Q: An arginine stands at the edge of an oily, aromatic patch on the replication protein A 14 kDa subunit from Heteroscleromorpha. What does a 66-residue minibinder need to fit there?

The target is: MDGPKTRVNFSMLPKHAGQYVCVVGKNLGVGPGGMTLSLETSDQQKMTAHFSKPQKDPLSAYVELVGKVGPDLSLQVERAVSFGSEFDLDAYNEVVQLSAQLPAIFPSSSY

The starting binder is: SAEALRKRYERLVKVMGFLFNGDQARENRKKIFSEESRKEMEKKIKKTFKPLLKEQDPEMYDAVFN

Predicted complex (target, then binder):
Amino acid sequence: MDGPKTRVNFSMLPKHAGQYVCVVGKNLGVGPGGMTLSLETSDQQKMTAHFSKPQKDPLSAYVELVGKVGPDLSLQVERAVSFGSEFDLDAYNEVVQLSAQLPAIFPSSSY
Amino acid sequence: SAEALRKRYERLVKVMGFLFNGDQARENRKKIFSEESRKEMEKKIKKTFKPLLKEQDPEMYDAVFN
């Protein structure tokens, strides 16, 4: 669990089924009961994140989710971090696409 | 244009610095550091990124460093 978590966008999720990943995206809203979150990824796809407990604190407009990729390409969230009301998702998507070529820059989060 | 490539490079460095600073805080149970700490991290990333950029994206390298 404490090992590096690969930062991904939506297109990379099938390669990581059953693995823990890190996804950054736009918070599109929390579902009934606080157990799900709709997320717009950095490559502009929509996915569902699932929590094991109802979320007590509101998450910001941009969030980082660490969790396990499900067979339906949803995410079972272990950790969520609020990034605030603004974040450069387009630049994040470029970073993710470059991460396989630049692993030395992200020693703890990128592969 | 060269100006557009330089602006794109700075956006990438800023995001990488933000992400790396947050990862360091979580790993060490510290708050995400100030903007000054993030800027310092960006300088370190630029030094590491420069030789990799020359190899991986020479057009951007030339725009940024020439």
């Amino acid at each position: 669990m404490d090992g590096p978590k690969t930062r991904v966008n939506f297109s990379m999720l099938p390669k990581h089924a059953g693995q823990y990943v890190c996804v950054v995206g736009k918070n599109l809203g929390v579902g009934p009961g606080g157990m799900t979150l709709s997320l717009e990824t950095s490559d502009q796809q929509k996915m569902t994140a699932h929590f094991s407990k109802p979320q007590k604190d509101p998450l910001s407009a941009y969030v980082e989710l660490v969790g396990k990729v499900g067979p339906d390409l949803s995410l079972q969230v272990e950790r969520a971090v609020s990034f605030g009301s603004e974040f450069d998702l387009d630049a994040y998507n470029e970073v993710v696409q470059l991460s396989a070529q630049l692993p030395a820059i992200f020693p703890s989060s990128s592969y | 244009s060269a100006e557009a490539l330089r602006k794109r490079y700075e956006r990438l460095v800023k995001v990488m610095g933000f992400l790396f600073n947050g990862d360091q805080a979580r790993e060490n149970r510290k708050k995400i550091f100030s903007e000054e700490s993030r800027k310092e991290m960006e300088k370190k990333i630029k030094k590491t990124f420069k030789p990799l950029l020359k190899e991986q994206d020479p057009e951007m390298y030339d725009a940024v460093f020439n």

A: It begins with its first helix along that patch and its second against target Leu102 and Ile105. All structures and binding effects here are computed, with none measured. Each step changes the binder and is compared with the baseline, the best design so far.

Q: Any binding penalty from leucine 52 to isoleucine?

A: None predicted, and no bonus either, so the baseline stays. This second-helix position keeps its contact with target Leu102 and adds Ile105, suggesting either oily shape serves.

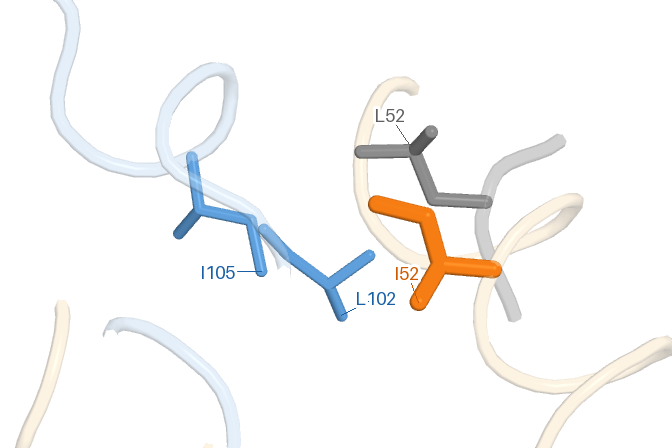
Leucine 52 (gray, old) to isoleucine (orange, new), with target Leu102 and Ile105 in blue. Each close-up shows one of several predicted models, with close polar atoms joined by dashes; some don't hold up in repeat predictions, and the text doesn't count them.

Q: Does phenylalanine 49 to proline improve complementarity with the target?

A: No, predicted binding worsens sharply. Binder Phe49 rests on target Ile105, while the variant cannot be placed reliably. Proline removes the ring and probably disrupts the second helix.

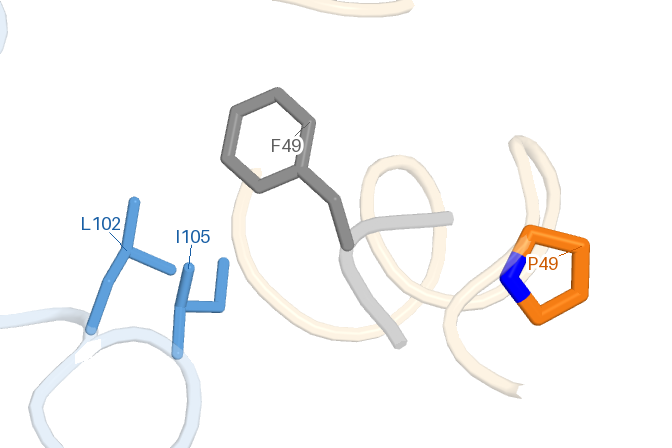
Phenylalanine 49 to proline, overlaid on the earlier pose, with target Leu102 and Ile105.

Q: Do leucine 19 to tyrosine, isoleucine 45 to leucine and glutamine 56 to alanine together make a weaker binder?

A: Yes, a much weaker one is predicted. Binder Leu19 nestles against target Arg7, Phe83 and Tyr92, while the other two graze target Ile105 and Gln101, respectively. The variant has no dependable pose, and this step cannot apportion blame.

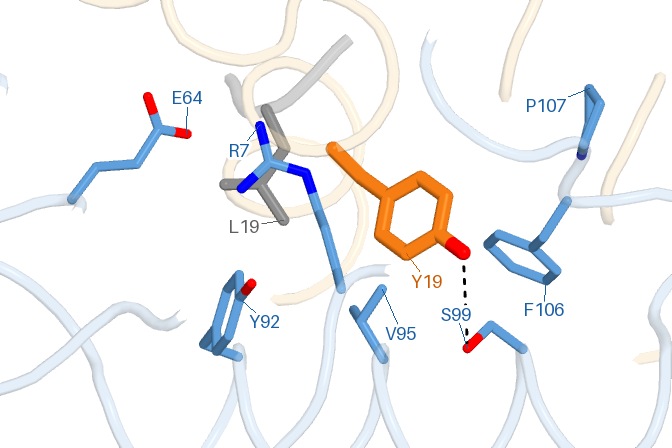
Leucine 19 to tyrosine, with target residues including Arg7, Tyr92 and Phe106.

Q: Any penalty from valine 15 to phenylalanine?

A: Yes, a large predicted penalty. Binder Val15, on the first helix, fits against target Ala91 and Tyr92. The pose becomes uncertain, perhaps because a ring needs more room.

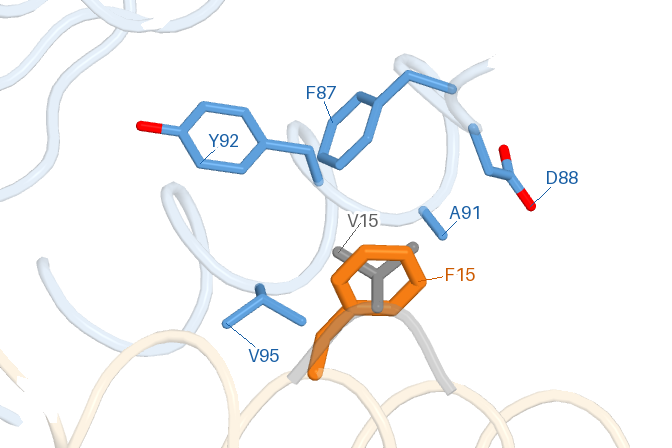
Valine 15 to phenylalanine, with target residues including Ala91, Tyr92 and Val95.

Q: Does leucine 19 to aspartate improve the fit?

A: No, computed binding is far worse, with no convincing pose. Burying a charge where leucine meets target Phe83 and Tyr92 is probably costly, even with target Arg7 nearby.

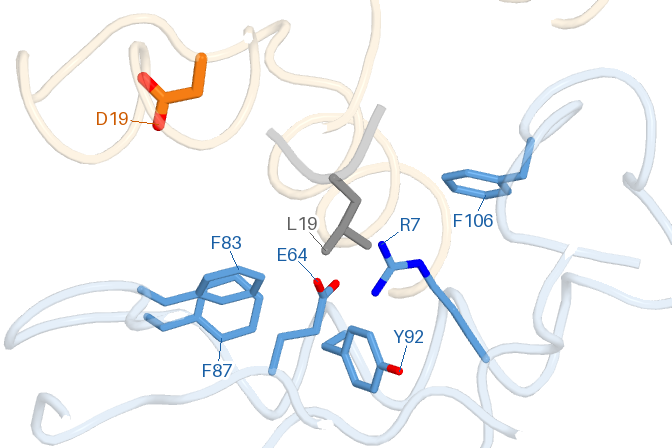
Leucine 19 to aspartate, overlaid on the earlier pose, near target Arg7, Phe83 and Tyr92.

Q: Might aspartate 57 to leucine weaken the binder?

A: It is predicted to be stronger, in fact, and becomes the baseline. The loop aspartate has no lasting target contact, whereas leucine reaches target Leu98, plausibly extending the hydrophobic interface.

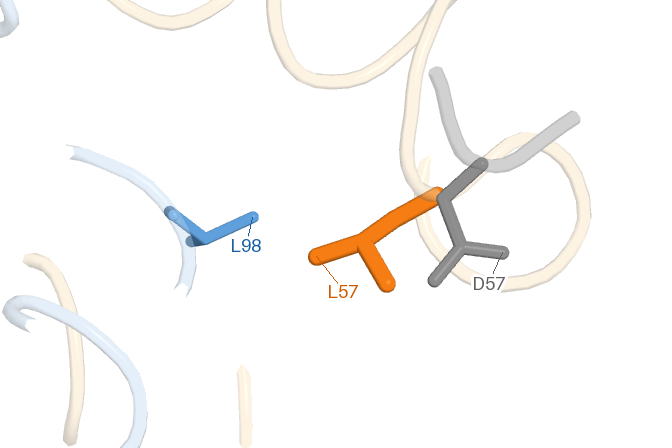
Aspartate 57 to leucine, with target Leu98.

Q: Any binding cost from proline 51 to lysine?

A: None; it's a large predicted bonus, and the change is kept. Neither residue steadily touches the target, but the binder shifts. Its Val15 trades target Asp88 for Val95, its Met16 gains target Leu102, and its Leu19 gains target Phe106. Proline lacks the backbone hydrogen that helices use for bonding, so replacing it may let the second helix settle and reseat the binder.

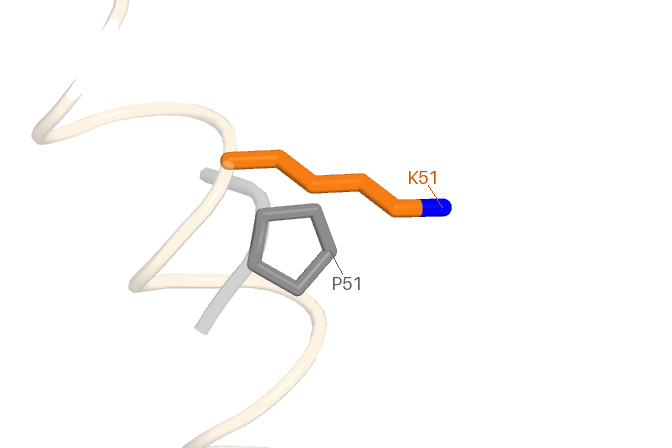
Proline 51 to lysine, with no target residue close enough to draw.

Q: Does glutamate 27 to leucine improve complementarity?

A: No, modelled binding worsens greatly. This first-helix position only brushes the target, at Gly3 and Pro4 before and Asp2 and Gly3 after. Elsewhere, binder Met16 loses target Leu102 and binder Lys44 loses target Ala104, so the harm may be indirect.

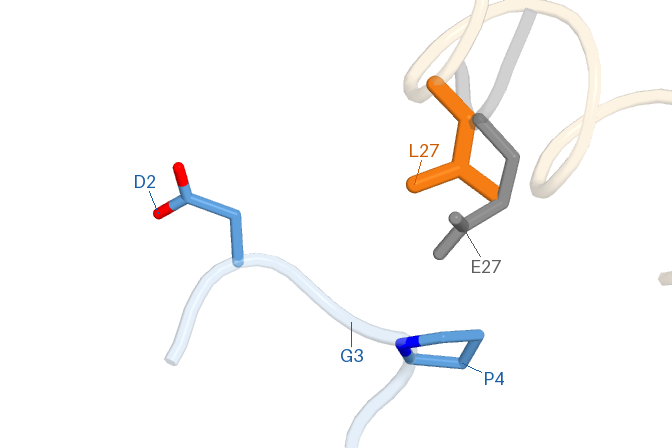
Glutamate 27 to leucine, with target Asp2, Gly3 and Pro4.

Q: Can you tell me if leucine 19 to tyrosine alone makes a weaker binder?

A: Yes, far weaker in the prediction, and no reliable pose remains. Leucine sits among target Arg7, Phe83, Tyr92 and Phe106, a pocket that seems too snug for a ring carrying a hydroxyl.

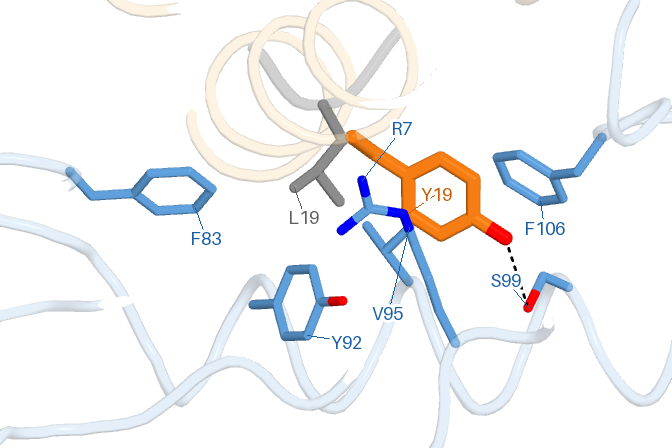
Leucine 19 to tyrosine, near target Arg7, Phe83, Tyr92 and Phe106.

Q: Any penalty from combining glutamate 27 to leucine, phenylalanine 33 to lysine and alanine 63 to lysine?

A: Yes, a heavy one is predicted. Binder Leu27 skims target Asp2, Gly3 and Ser109, and the other two positions make no steady contact before or after. Binder Phe49 and Leu52 gain packing on target Ile105, but binder Met16, Phe20 and Lys44 lose target Leu102, Ile105 and Ala104, respectively. The losses resemble those from the leucine alone.

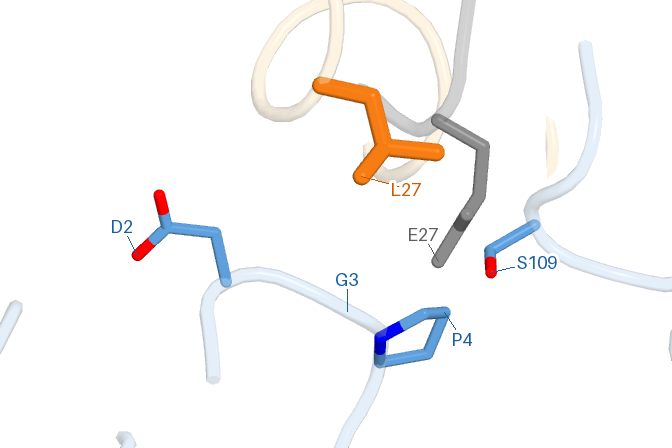
Glutamate 27 to leucine, with target Asp2, Gly3, Pro4 and Ser109.

Q: Does leucine 19 to glycine give a better fit?

A: No, expected binding falls steeply, and the binder's placement is uncertain. Glycine presumably leaves the target's aromatic pocket empty and may loosen the helix.

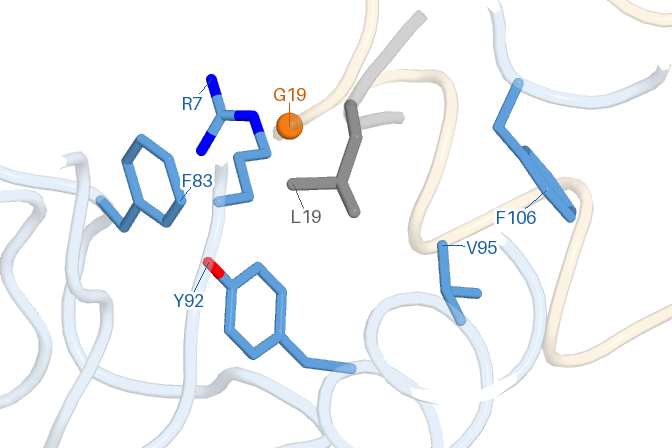
Leucine 19 to glycine, near target Arg7, Phe83, Tyr92 and Phe106.

Q: Is the binder weaker with glutamate 10 to lysine, asparagine 21 to leucine and glutamate 27 to leucine?

A: Not weaker; it is predicted to be stronger, and all three enter the baseline. Binder positions 10 and 21, on the first helix, have no steady target contact either way, and its Leu27 merely grazes target Asp2. The contacts don't explain the gain. Since the change at 27 hurts alone, one or both companions appear to matter.

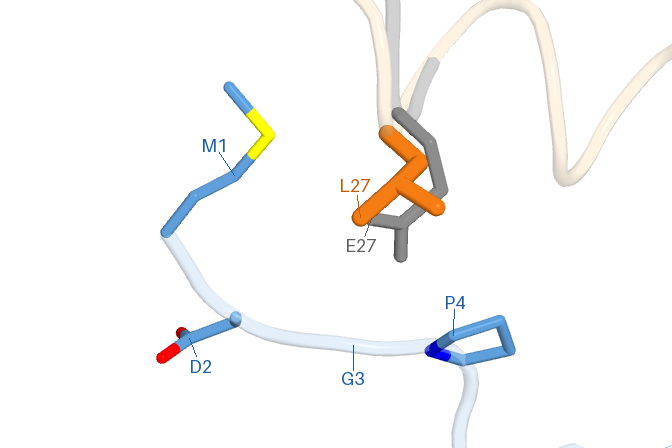
Glutamate 27 to leucine, with target Met1, Asp2, Gly3 and Pro4.

Q: Any binding penalty from arginine 26 to glutamate?

A: Yes, a large computed penalty. Binder Arg26 lies against target Arg79 despite their like charges, and glutamate forms a salt bridge there. However, binder Met16, Leu19 and Phe20 lose target Leu102, Phe106 and Ile105, respectively. The charge pair apparently cannot repay that lost packing.

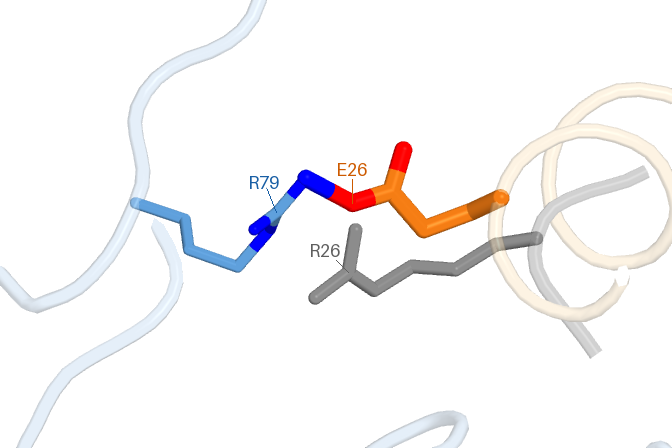
Arginine 26 to glutamate, with target Arg79.

Q: Does threonine 48 to alanine improve the interface?

A: No, predicted binding is about the same, so threonine stays. Both residues meet target Ile105 from the second helix, suggesting the hydroxyl adds little.

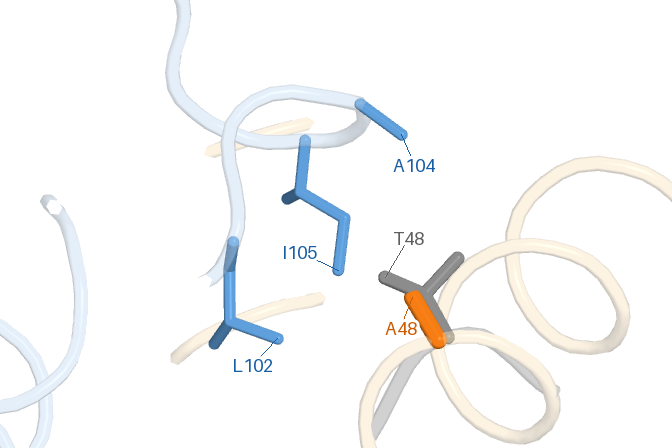
Threonine 48 to alanine, with target Leu102, Ala104 and Ile105.

Q: Might phenylalanine 20 to tyrosine make a weaker binder?

A: Yes, much weaker by prediction. Binder Phe20 leans on target Ile105, whereas tyrosine finds no steady partner. The pose moves, and the binder's Leu19 backbone gains a hydrogen bond to target Arg7 while its Met16 loses target Leu102. The hydroxyl may be unwelcome against this oily surface.

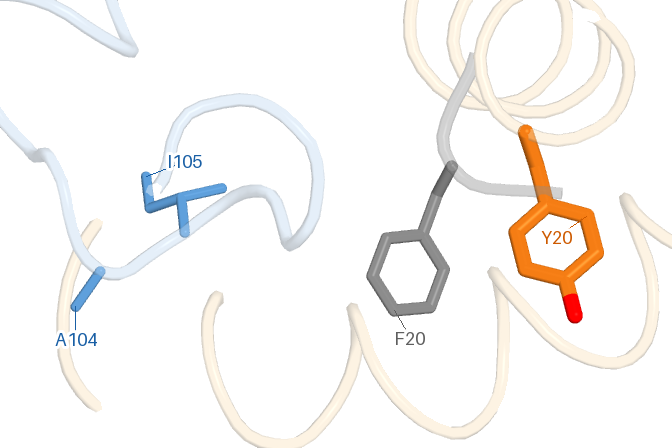
Phenylalanine 20 to tyrosine, with target Ala104 and Ile105.

Q: Any cost from lysine 46 to glutamate?

A: Yes, a large drop in modelled binding. Neither residue holds a target contact from this second-helix position. Binder Arg8 gains packing on target Glu94, and binder Lys44 loses target Ala104, which hardly explains so large an effect.

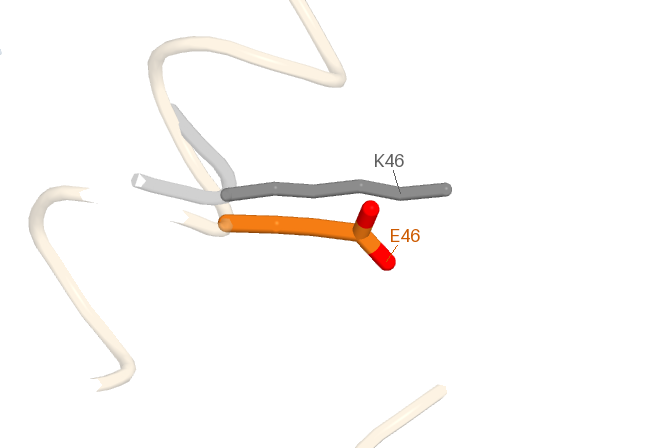
Lysine 46 to glutamate, with no target residue close enough to draw.

Q: Does leucine 19 to glutamine improve complementarity?

A: No, predicted binding is far worse. Glutamine keeps target Arg7 and Tyr92, adding a backbone hydrogen bond to the arginine, but loses target Phe83 and Phe106. The binder shifts, and its Met16 and Phe20 leave target Leu102 and Ile105. A polar amide seems a poor match for the aromatic pocket.

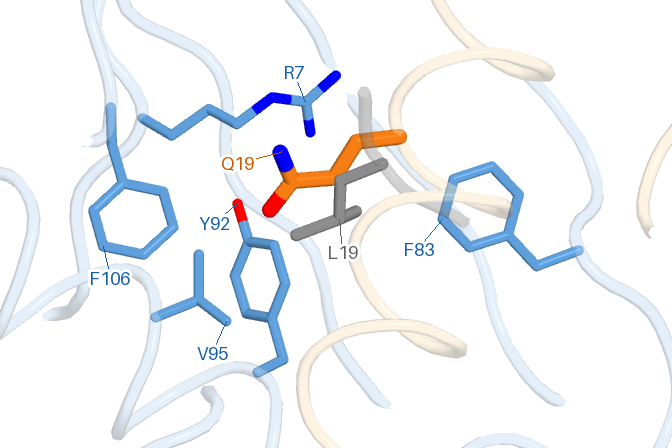
Leucine 19 to glutamine, near target Arg7, Phe83, Tyr92 and Phe106.

Q: I wonder whether lysine 30 to glutamate weakens the binder.

A: It is no weaker, just about equivalent in the prediction, and the baseline stands. This loop position has no lasting target contact with either charge.

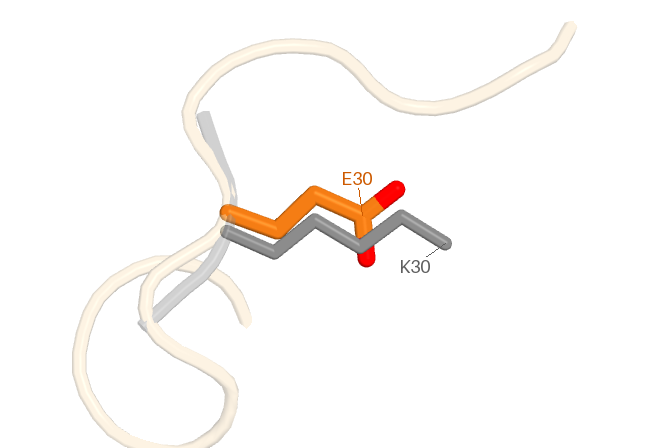
Lysine 30 to glutamate, with no target residue close enough to draw.

Q: Which design comes out best overall?

A: The one carrying aspartate 57 to leucine, proline 51 to lysine, glutamate 10 to lysine, asparagine 21 to leucine and glutamate 27 to leucine. Its predicted binding is far better than at the start, and its interface is modelled with confidence.

Its sequence is: SAEALRKRYKRLVKVMGFLFLGDQARLNRKKIFSEESRKEMEKKIKKTFKKLLKEQLPEMYDAVFN

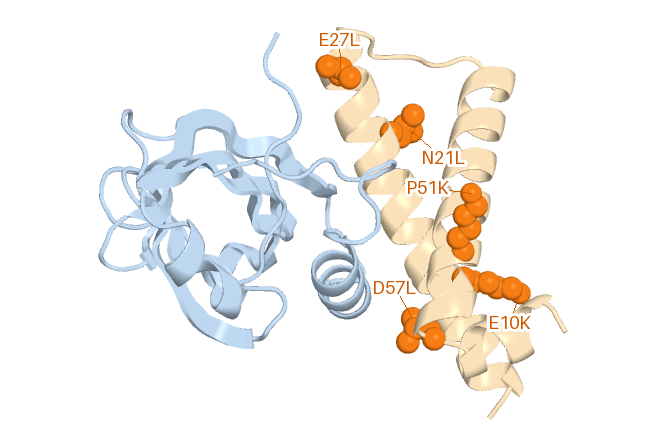
The final complex, with the target pale blue, the binder pale orange and side chains that differ from the start as orange spheres.

Q: So what does this target want from a binder?

A: The predictions favor a closely fitted hydrophobic face on the first helix. Binder Leu19 sits among target Arg7, Phe83, Tyr92 and Phe106, where it beats the larger, smaller, polar and charged replacements tried. Compact binder Val15 meets target Tyr92 and Val95, and binder Phe20 offers a plain ring to target Ile105. Binder Leu12, Met16 and Phe18 complete that face, though no step varies them.

Around it, binder Arg8, Arg11 and Asp23 form salt bridges with target Glu94, Asp88 and Arg7, respectively. The second helix covers target Leu98, Leu102 and Ile105 with mostly oily side chains, and does better without proline at 49 or 51. Leucine is also favored at binder position 57, although its contact with target Leu98 is not a steady feature of the final interface.

The predictions argue against crowding binder position 15, adding polarity at 19 or 20, and placing glutamate at 26 or 46. They favor preserving the hydrophobic packing over gaining a salt bridge or hydrogen bond at its expense.